# Fitting a minibinder to a tick salivary protein

An arginine supplies a positive charge beside a largely hydrophobic site on the target, a salivary secreted protein from hard ticks (Ixodidae). The binder is a helical minibinder of 76 residues. All structures and outcomes here come from computation, and none has been measured.

Target sequence: MKVQAVHMLKMRQMYQVYKTSITNRDLKVNVTRGGIRNFDTAIHRVGDCVPALVAGNTSVSCTLSFDGILAELVTVTKGDNLLNIVKSVDVEALVYNTTGRLEITAAPNRPGFVRTLFVEGVNFDVRPGANLDLNEVRMNNFKTNIANFLREELYMNIYGNYQILLNHAAARMSFALS

Starting binder: EDEDEDEDDEDEYKYMALAQSIQIDFLLKYLLYLYRREYIDDDDEEELEELEREFEELEREFRRDLDDLERRFGRR

Structure prediction before any mutation:
Amino acid sequence: MKVQAVHMLKMRQMYQVYKTSITNRDLKVNVTRGGIRNFDTAIHRVGDCVPALVAGNTSVSCTLSFDGILAELVTVTKGDNLLNIVKSVDVEALVYNTTGRLEITAAPNRPGFVRTLFVEGVNFDVRPGANLDLNEVRMNNFKTNIANFLREELYMNIYGNYQILLNHAAARMSFALS
Amino acid sequence: EDEDEDEDDEDEYKYMALAQSIQIDFLLKYLLYLYRREYIDDDDEEELEELEREFEELEREFRRDLDDLERRFGRR
């Protein structure tokens, strides 16, 4: 399988109800299908790693970019206008301007492990389908709630299975500096 | 001041930074291999074989890149 192959990470379905300050009408949003693309091709090293020895242990500290991770959602929405029609709305969200830190440490002749992994605040450019009929205030609220949902999904993946697999991979590599 | 010593220290730092960068690039690719393997059905032999072939090529590239770096900096 080539690196260009798309690898879809499944996300949990979500149901959201938004209230607006204009009416007491709720916006109902069901995420019926969704996934994350480009996870395999987007996460990459930026610049050279910074080598160090800390009390005899190898320390490999690098900046990672998360830009280009693309979330794709299919939603079913109701309440975007007074017609109250149920709509299928596609939503894309692109991660941009987002970096993080990775630090691997290893004692001499010992397997490596992840000492630090974190993502600095994730920025999403949320792009709902044009058939979503919201005024500016409701649109901003919709985008913010989608971004918050996606941020939680991304954190759960990065700090969950991704970090576990990263540790497994690091344990099978040698990071000796000399 | 000893300029030869300063050049050796700078080369050592450059070597280490580049070697670690190669290692981290491979680590991320190895992680992607593990991640993709998790999503391939065990009985999809064609996709599993393709994944293994791609990963073996990545391992060869990784080893070659480290070897080339070691030779570039005179390390054997």

That arginine, target R45, forms a salt bridge with binder D25. The binder's first helix runs across the site, meeting target P51 at one end, strand residues such as V60 in the middle, and the helix carrying L165 and A169 farther along. Each variant is compared with the working design, the best one up to that point. All edits are to the binder.

## 1. Q23I

In the Q23I variant, recognition of the target is predicted to be poorer. Binder Q23, on the first helix, hydrogen-bonds to the backbone of target S174 and rests against F175. Isoleucine keeps F175 and adds M173, but its side chain cannot form a hydrogen bond, which probably explains the loss.

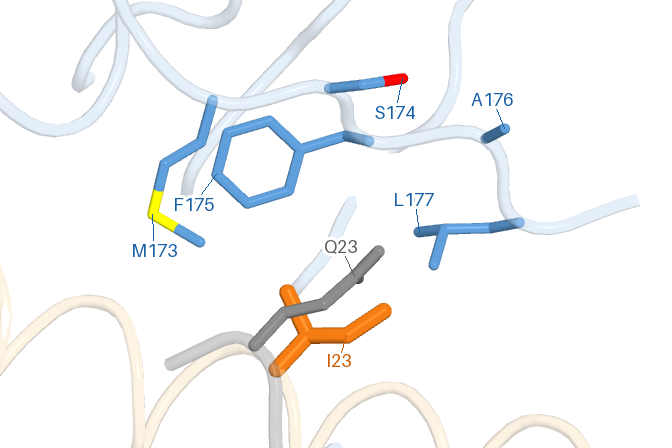
Q23I beside target M173, S174 and F175, with the old side chain gray, the new one orange and target residues blue. In every panel, a dashed line is a polar contact in that particular model; the text goes by what most predictions agree on, which may be fewer bonds.

## 2. E47W

E47W produces essentially unaltered binding in the model. On the binder's second helix, glutamate only grazes target M1, while tryptophan lies against K2. A contact with the end of the target chain seems to be worth little, and the edit is not kept.

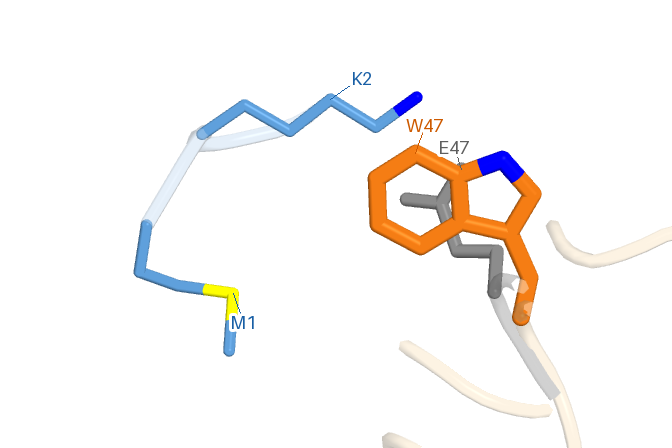
E47W near target M1 and K2.

## 3. Y35G

For Y35G, the computed call is no real difference. Glycine gives up the tyrosine's contact with target L165, and binder L27 loses A170. The ring, late in the first helix, appears dispensable here, but the working design retains it.

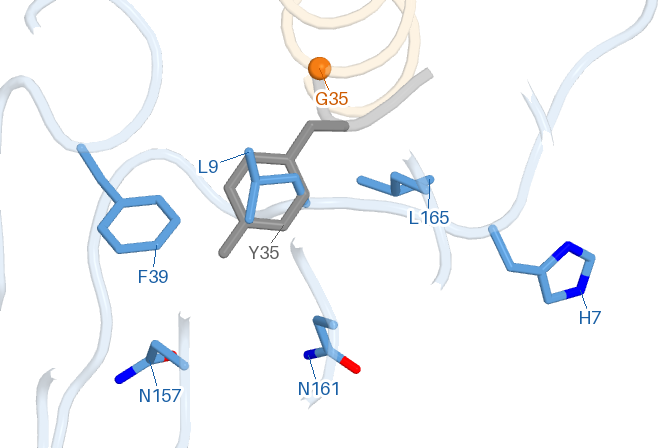
Y35G with target H7, L9, F39 and L165.

## 4. Y13N, L34R and E54R

Modelling Y13N, L34R and E54R together suggests far poorer binding. Binder position 13 loses target P51, position 34 trades A169 for a glancing touch on L165, and position 54, on the second helix, trades K2 for a faint one on M1. Binder I24 and L27 also lose target L102 and I104, respectively. Reduced nonpolar contact is a plausible cause, though no single edit can be blamed.

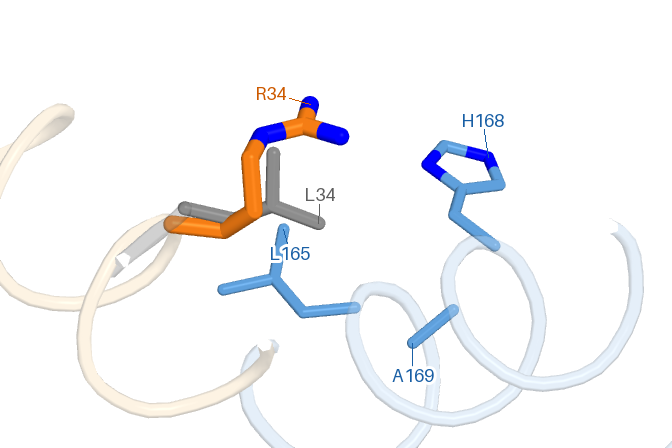
L34R near target L165, H168 and A169.

## 5. R36K

After R36K, the predicted affinity is about the same. Arginine touches target M1, whereas lysine keeps the charge but finds no lasting partner. This peripheral contact seems unimportant, and the edit is dropped.

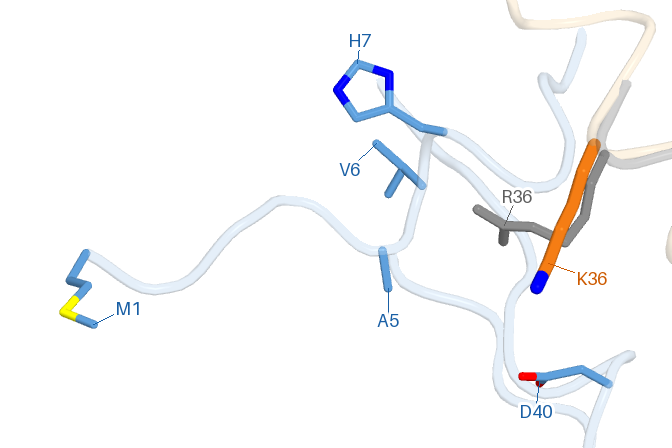
R36K near target M1, A5 and D40.

## 6. I24W

In the I24W variant, modelled recognition is far poorer. Binder I24 sits at the center of the interface, among target C49, V60, C62 and L102. With tryptophan, the binder cannot be placed reliably at all. The likely reason is that an indole ring is too large for this pocket.

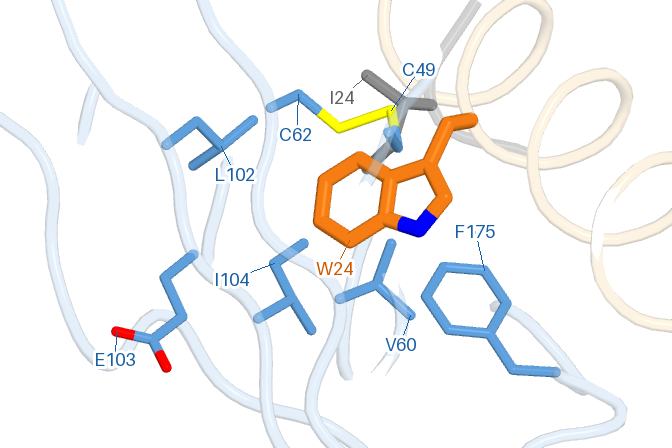
I24W among target C49, V60, C62 and L102.

## 7. L27Y

L27Y produces much weaker predicted binding. One turn beyond I24, leucine nestles among target I104, L166, A169, A170 and M173. Tyrosine gains a hydrogen bond to the M173 backbone but loses L166 and A169. The new bond apparently cannot repay a poorer fit against the target helix.

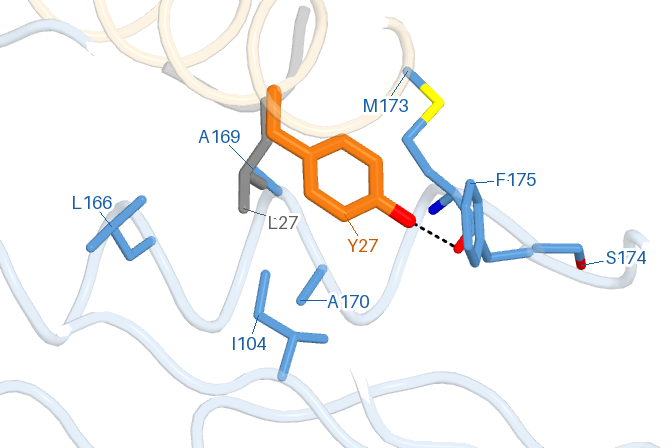
L27Y among target I104, L166, A169, A170 and M173.

## 8. Q20M, L32Q and L51E

For Q20M, L32Q and L51E, the computed call is little change. Binder M20 keeps target P51, V60 and L177 and adds F175. Binder Q32 stays against target D40, hydrogen-bonds to its backbone and reaches T41, while position 51 loses a marginal touch on M1. Elsewhere, binder I24 gains F175 and L27 loses I104. Gains and losses may cancel, and none of the edits is kept.

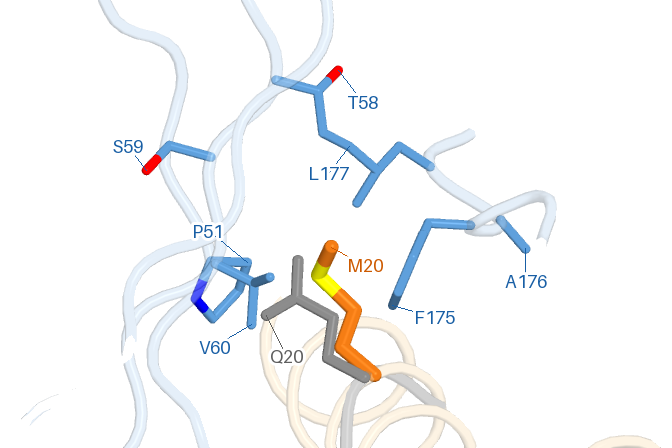
Q20M beside target P51, V60, F175 and L177.

## 9. Y39L

Modelling Y39L suggests essentially unchanged binding. The tyrosine, at the far end of the first helix, only brushes target M8, and leucine makes no consistent contact. There seems little to lose here, and the working design stands.

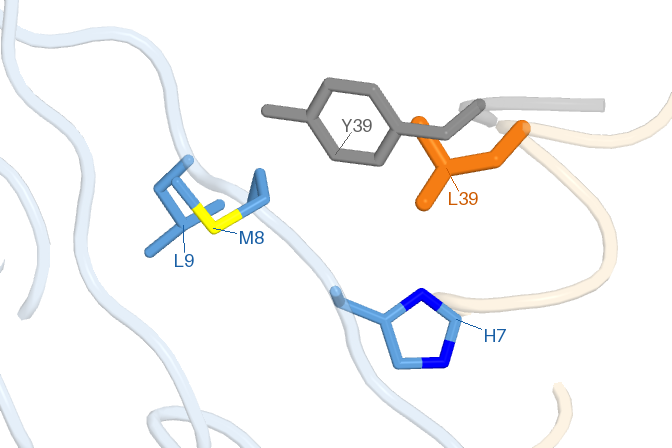
Y39L near target H7, M8 and L9.

## 10. L31M

After L31M, the predicted affinity is higher, and the edit enters the working design. Both side chains meet target Y162, L165 and L166, so the contacts do not explain the gain. Unbranched methionine may settle more easily against this helix.

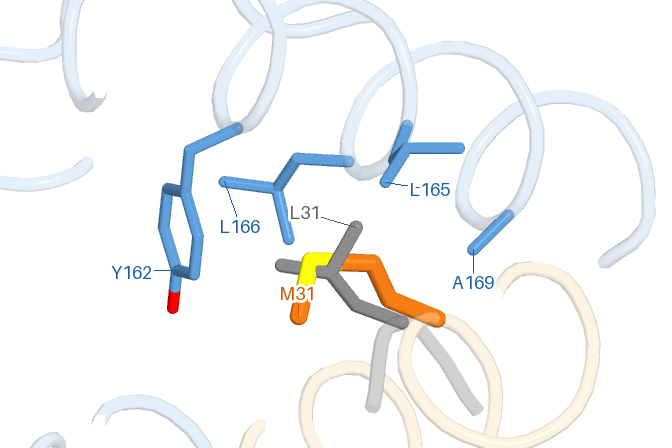
L31M against target Y162, L165 and L166.

## 11. L18V, Q23E and L34F

In the variant with L18V, Q23E and L34F, predicted recognition is far poorer. Binder position 18 loses a slight touch on target D48. E23 keeps F175 but loses the S174 hydrogen bond, as expected if that bond needs a donor. F34 retains R172 but gives up H168 and A169. Binder M16 also loses target L177, and Y35 loses A5. The individual effects cannot be separated.

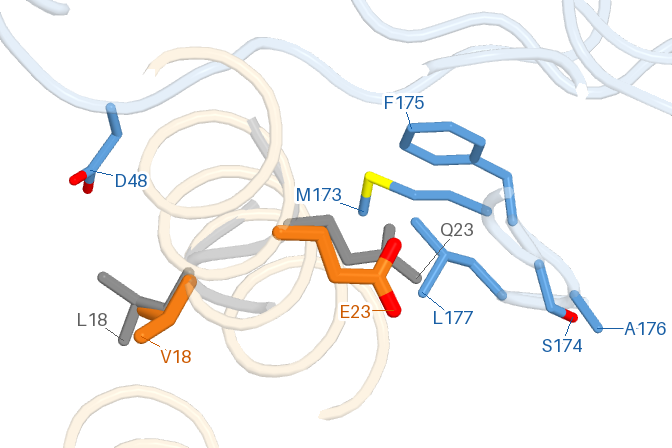
Q23E and L18V with target D48, S174 and F175.

## 12. M16N

M16N produces weaker binding in the model. Methionine, early in the first helix, spans target P51 and L177, but the shorter, polar asparagine holds only P51. New hydrogen bonds from binder Q23 to the target A176 backbone and from binder Y30 to R172 do not compensate. Losing L177 may be the cost in this setting.

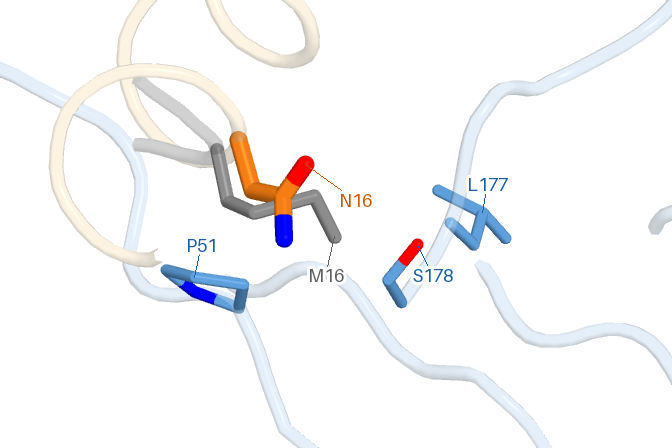
M16N near target P51, L177 and S178.

## 13. Y13W, L27H and R36N

For Y13W, L27H and R36N, the computed call is far worse. Beforehand, binder Y13 meets target P51, L27 fills its hydrophobic pocket, and R36 skims K2 and V3. Afterward, no dependable bound arrangement emerges. Polar histidine at 27 is a reasonable suspect, given the result with tyrosine, but it is not tested alone.

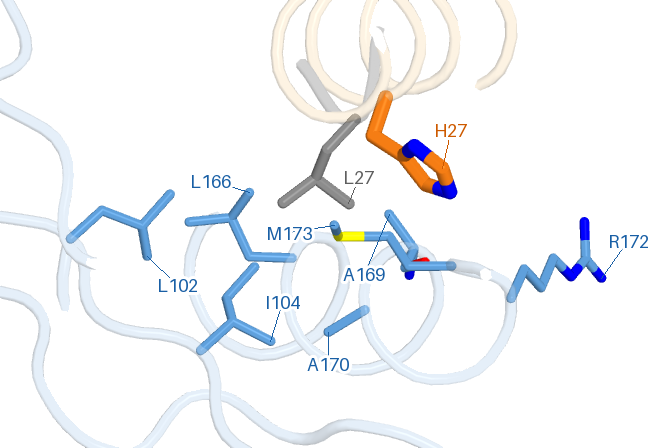
L27H among target I104, L166, A169 and M173.

## 14. D11H

Modelling D11H suggests about the same binding. Neither side chain engages the target from this early position on the first helix, which probably explains the indifference. Aspartate stays.

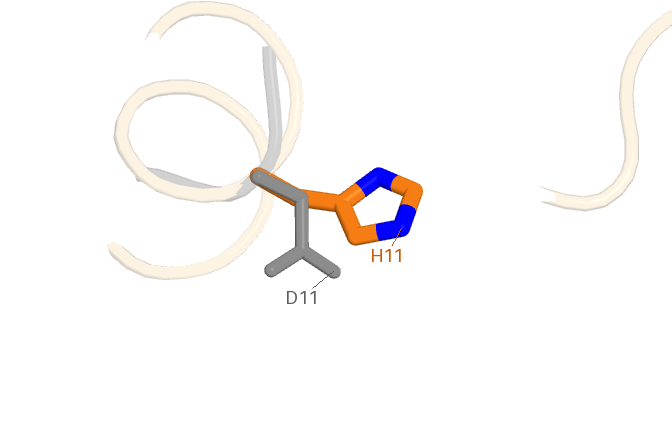
D11H, with no target residue close enough to draw.

## 15. M16N, Q23K and L32M

After M16N, Q23K and L32M, the predicted affinity is higher, and the working design takes all three. This time binder N16 holds both target P51 and L177 and hydrogen-bonds to the S178 backbone. K23, a donor like glutamine, preserves the S174 bond and the F175 contact, while M32 stays against D40.

Binder Y15 gains target S178, and Q20 bonds to the F175 backbone while losing P51. Binder Y35 loses A5. A better hold on the target's C-terminal loop may underlie the gain, though no edit earns sole credit. M16N, unfavorable alone, shows how a substitution can behave differently in company.

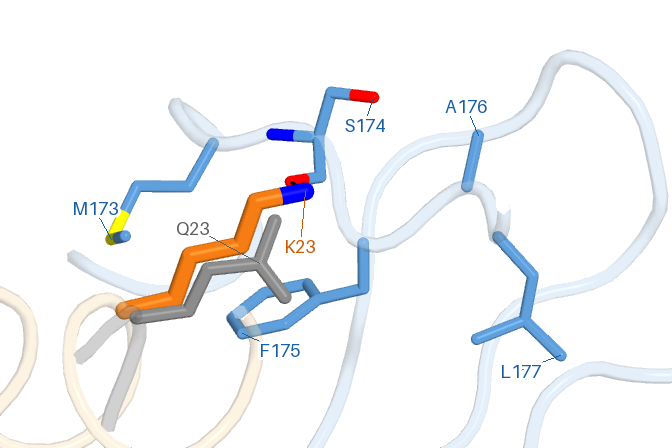
Q23K beside target M173, S174 and F175.

## 16. L28E

In the L28E variant, predicted recognition is far poorer. Binder L28 lies in light contact with target I43, H44, R45, L64, Y162 and L166. With glutamate, the model finds no trustworthy placement. Burying a carboxylate in this mostly nonpolar hollow is probably costly, even with R45 nearby.

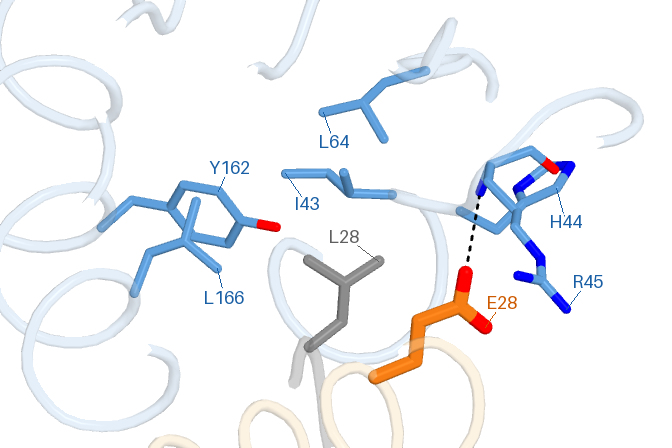
L28E among target I43, H44, R45, L64, Y162 and L166.

## 17. Y15F, A17V and M31A

Together, Y15F, A17V and M31A produce tighter predicted binding, and all are kept. Binder F15 retains target S178, V17 adds D48 to P51, and A31 keeps L165 and L166 but releases Y162. Binder E12, I24 and L28 gain firm contact with target S178, I104 and L64, respectively, while Y30 loses M173 and L34 loses R172. The helix may seat more closely with a small residue at 31, but the edits' contributions remain entangled.

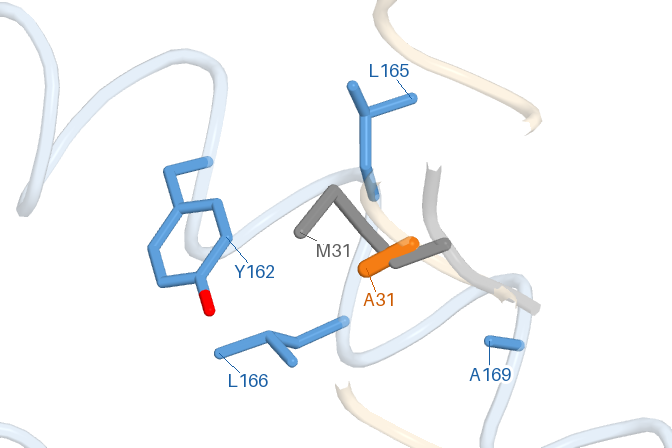
M31A beside target Y162, L165 and L166.

## The resulting design

Variant 17 is the best overall. It differs from the start by Y15F, M16N, A17V, Q23K, L31A and L32M. Its interface is modelled with confidence, and its predicted binding is far better than the starting binder's.

Final binder: EDEDEDEDDEDEYKFNVLAQSIKIDFLLKYAMYLYRREYIDDDDEEELEELEREFEELEREFRRDLDDLERRFGRR

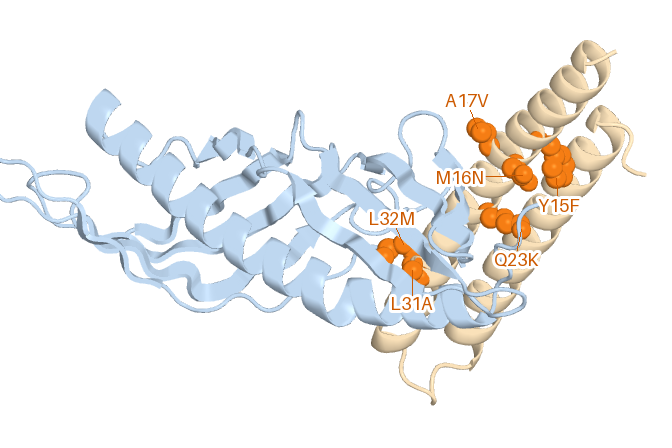
The final complex, with the target pale blue, the binder pale orange and the side chains that differ from the start as orange spheres.

## What this target wants

The predictions favor an aliphatic core on the binder's first helix: I24 against the target strands, L27 between I104 and the target helix, and L28 near H44 and L64. They argue against large aromatics at 24 and 27 and a negative charge at 28. Position 31 accommodates nonpolar side chains of different sizes, with methionine favored over leucine and alanine succeeding in combination.

Along the target's C-terminal loop, the predictions favor hydrogen bonds to the backbone. Position 23 fares best with a donor, glutamine or lysine, and position 16 with a residue that stays in touch with L177. Y13 and L34 are prudent to retain, although they were changed only alongside other edits. Binder positions 11, 35, 36, 39 and 47 appear tolerant of the substitutions tried. The salt bridge from binder D25 to target R45 persists in the final model, but no variant tests its worth.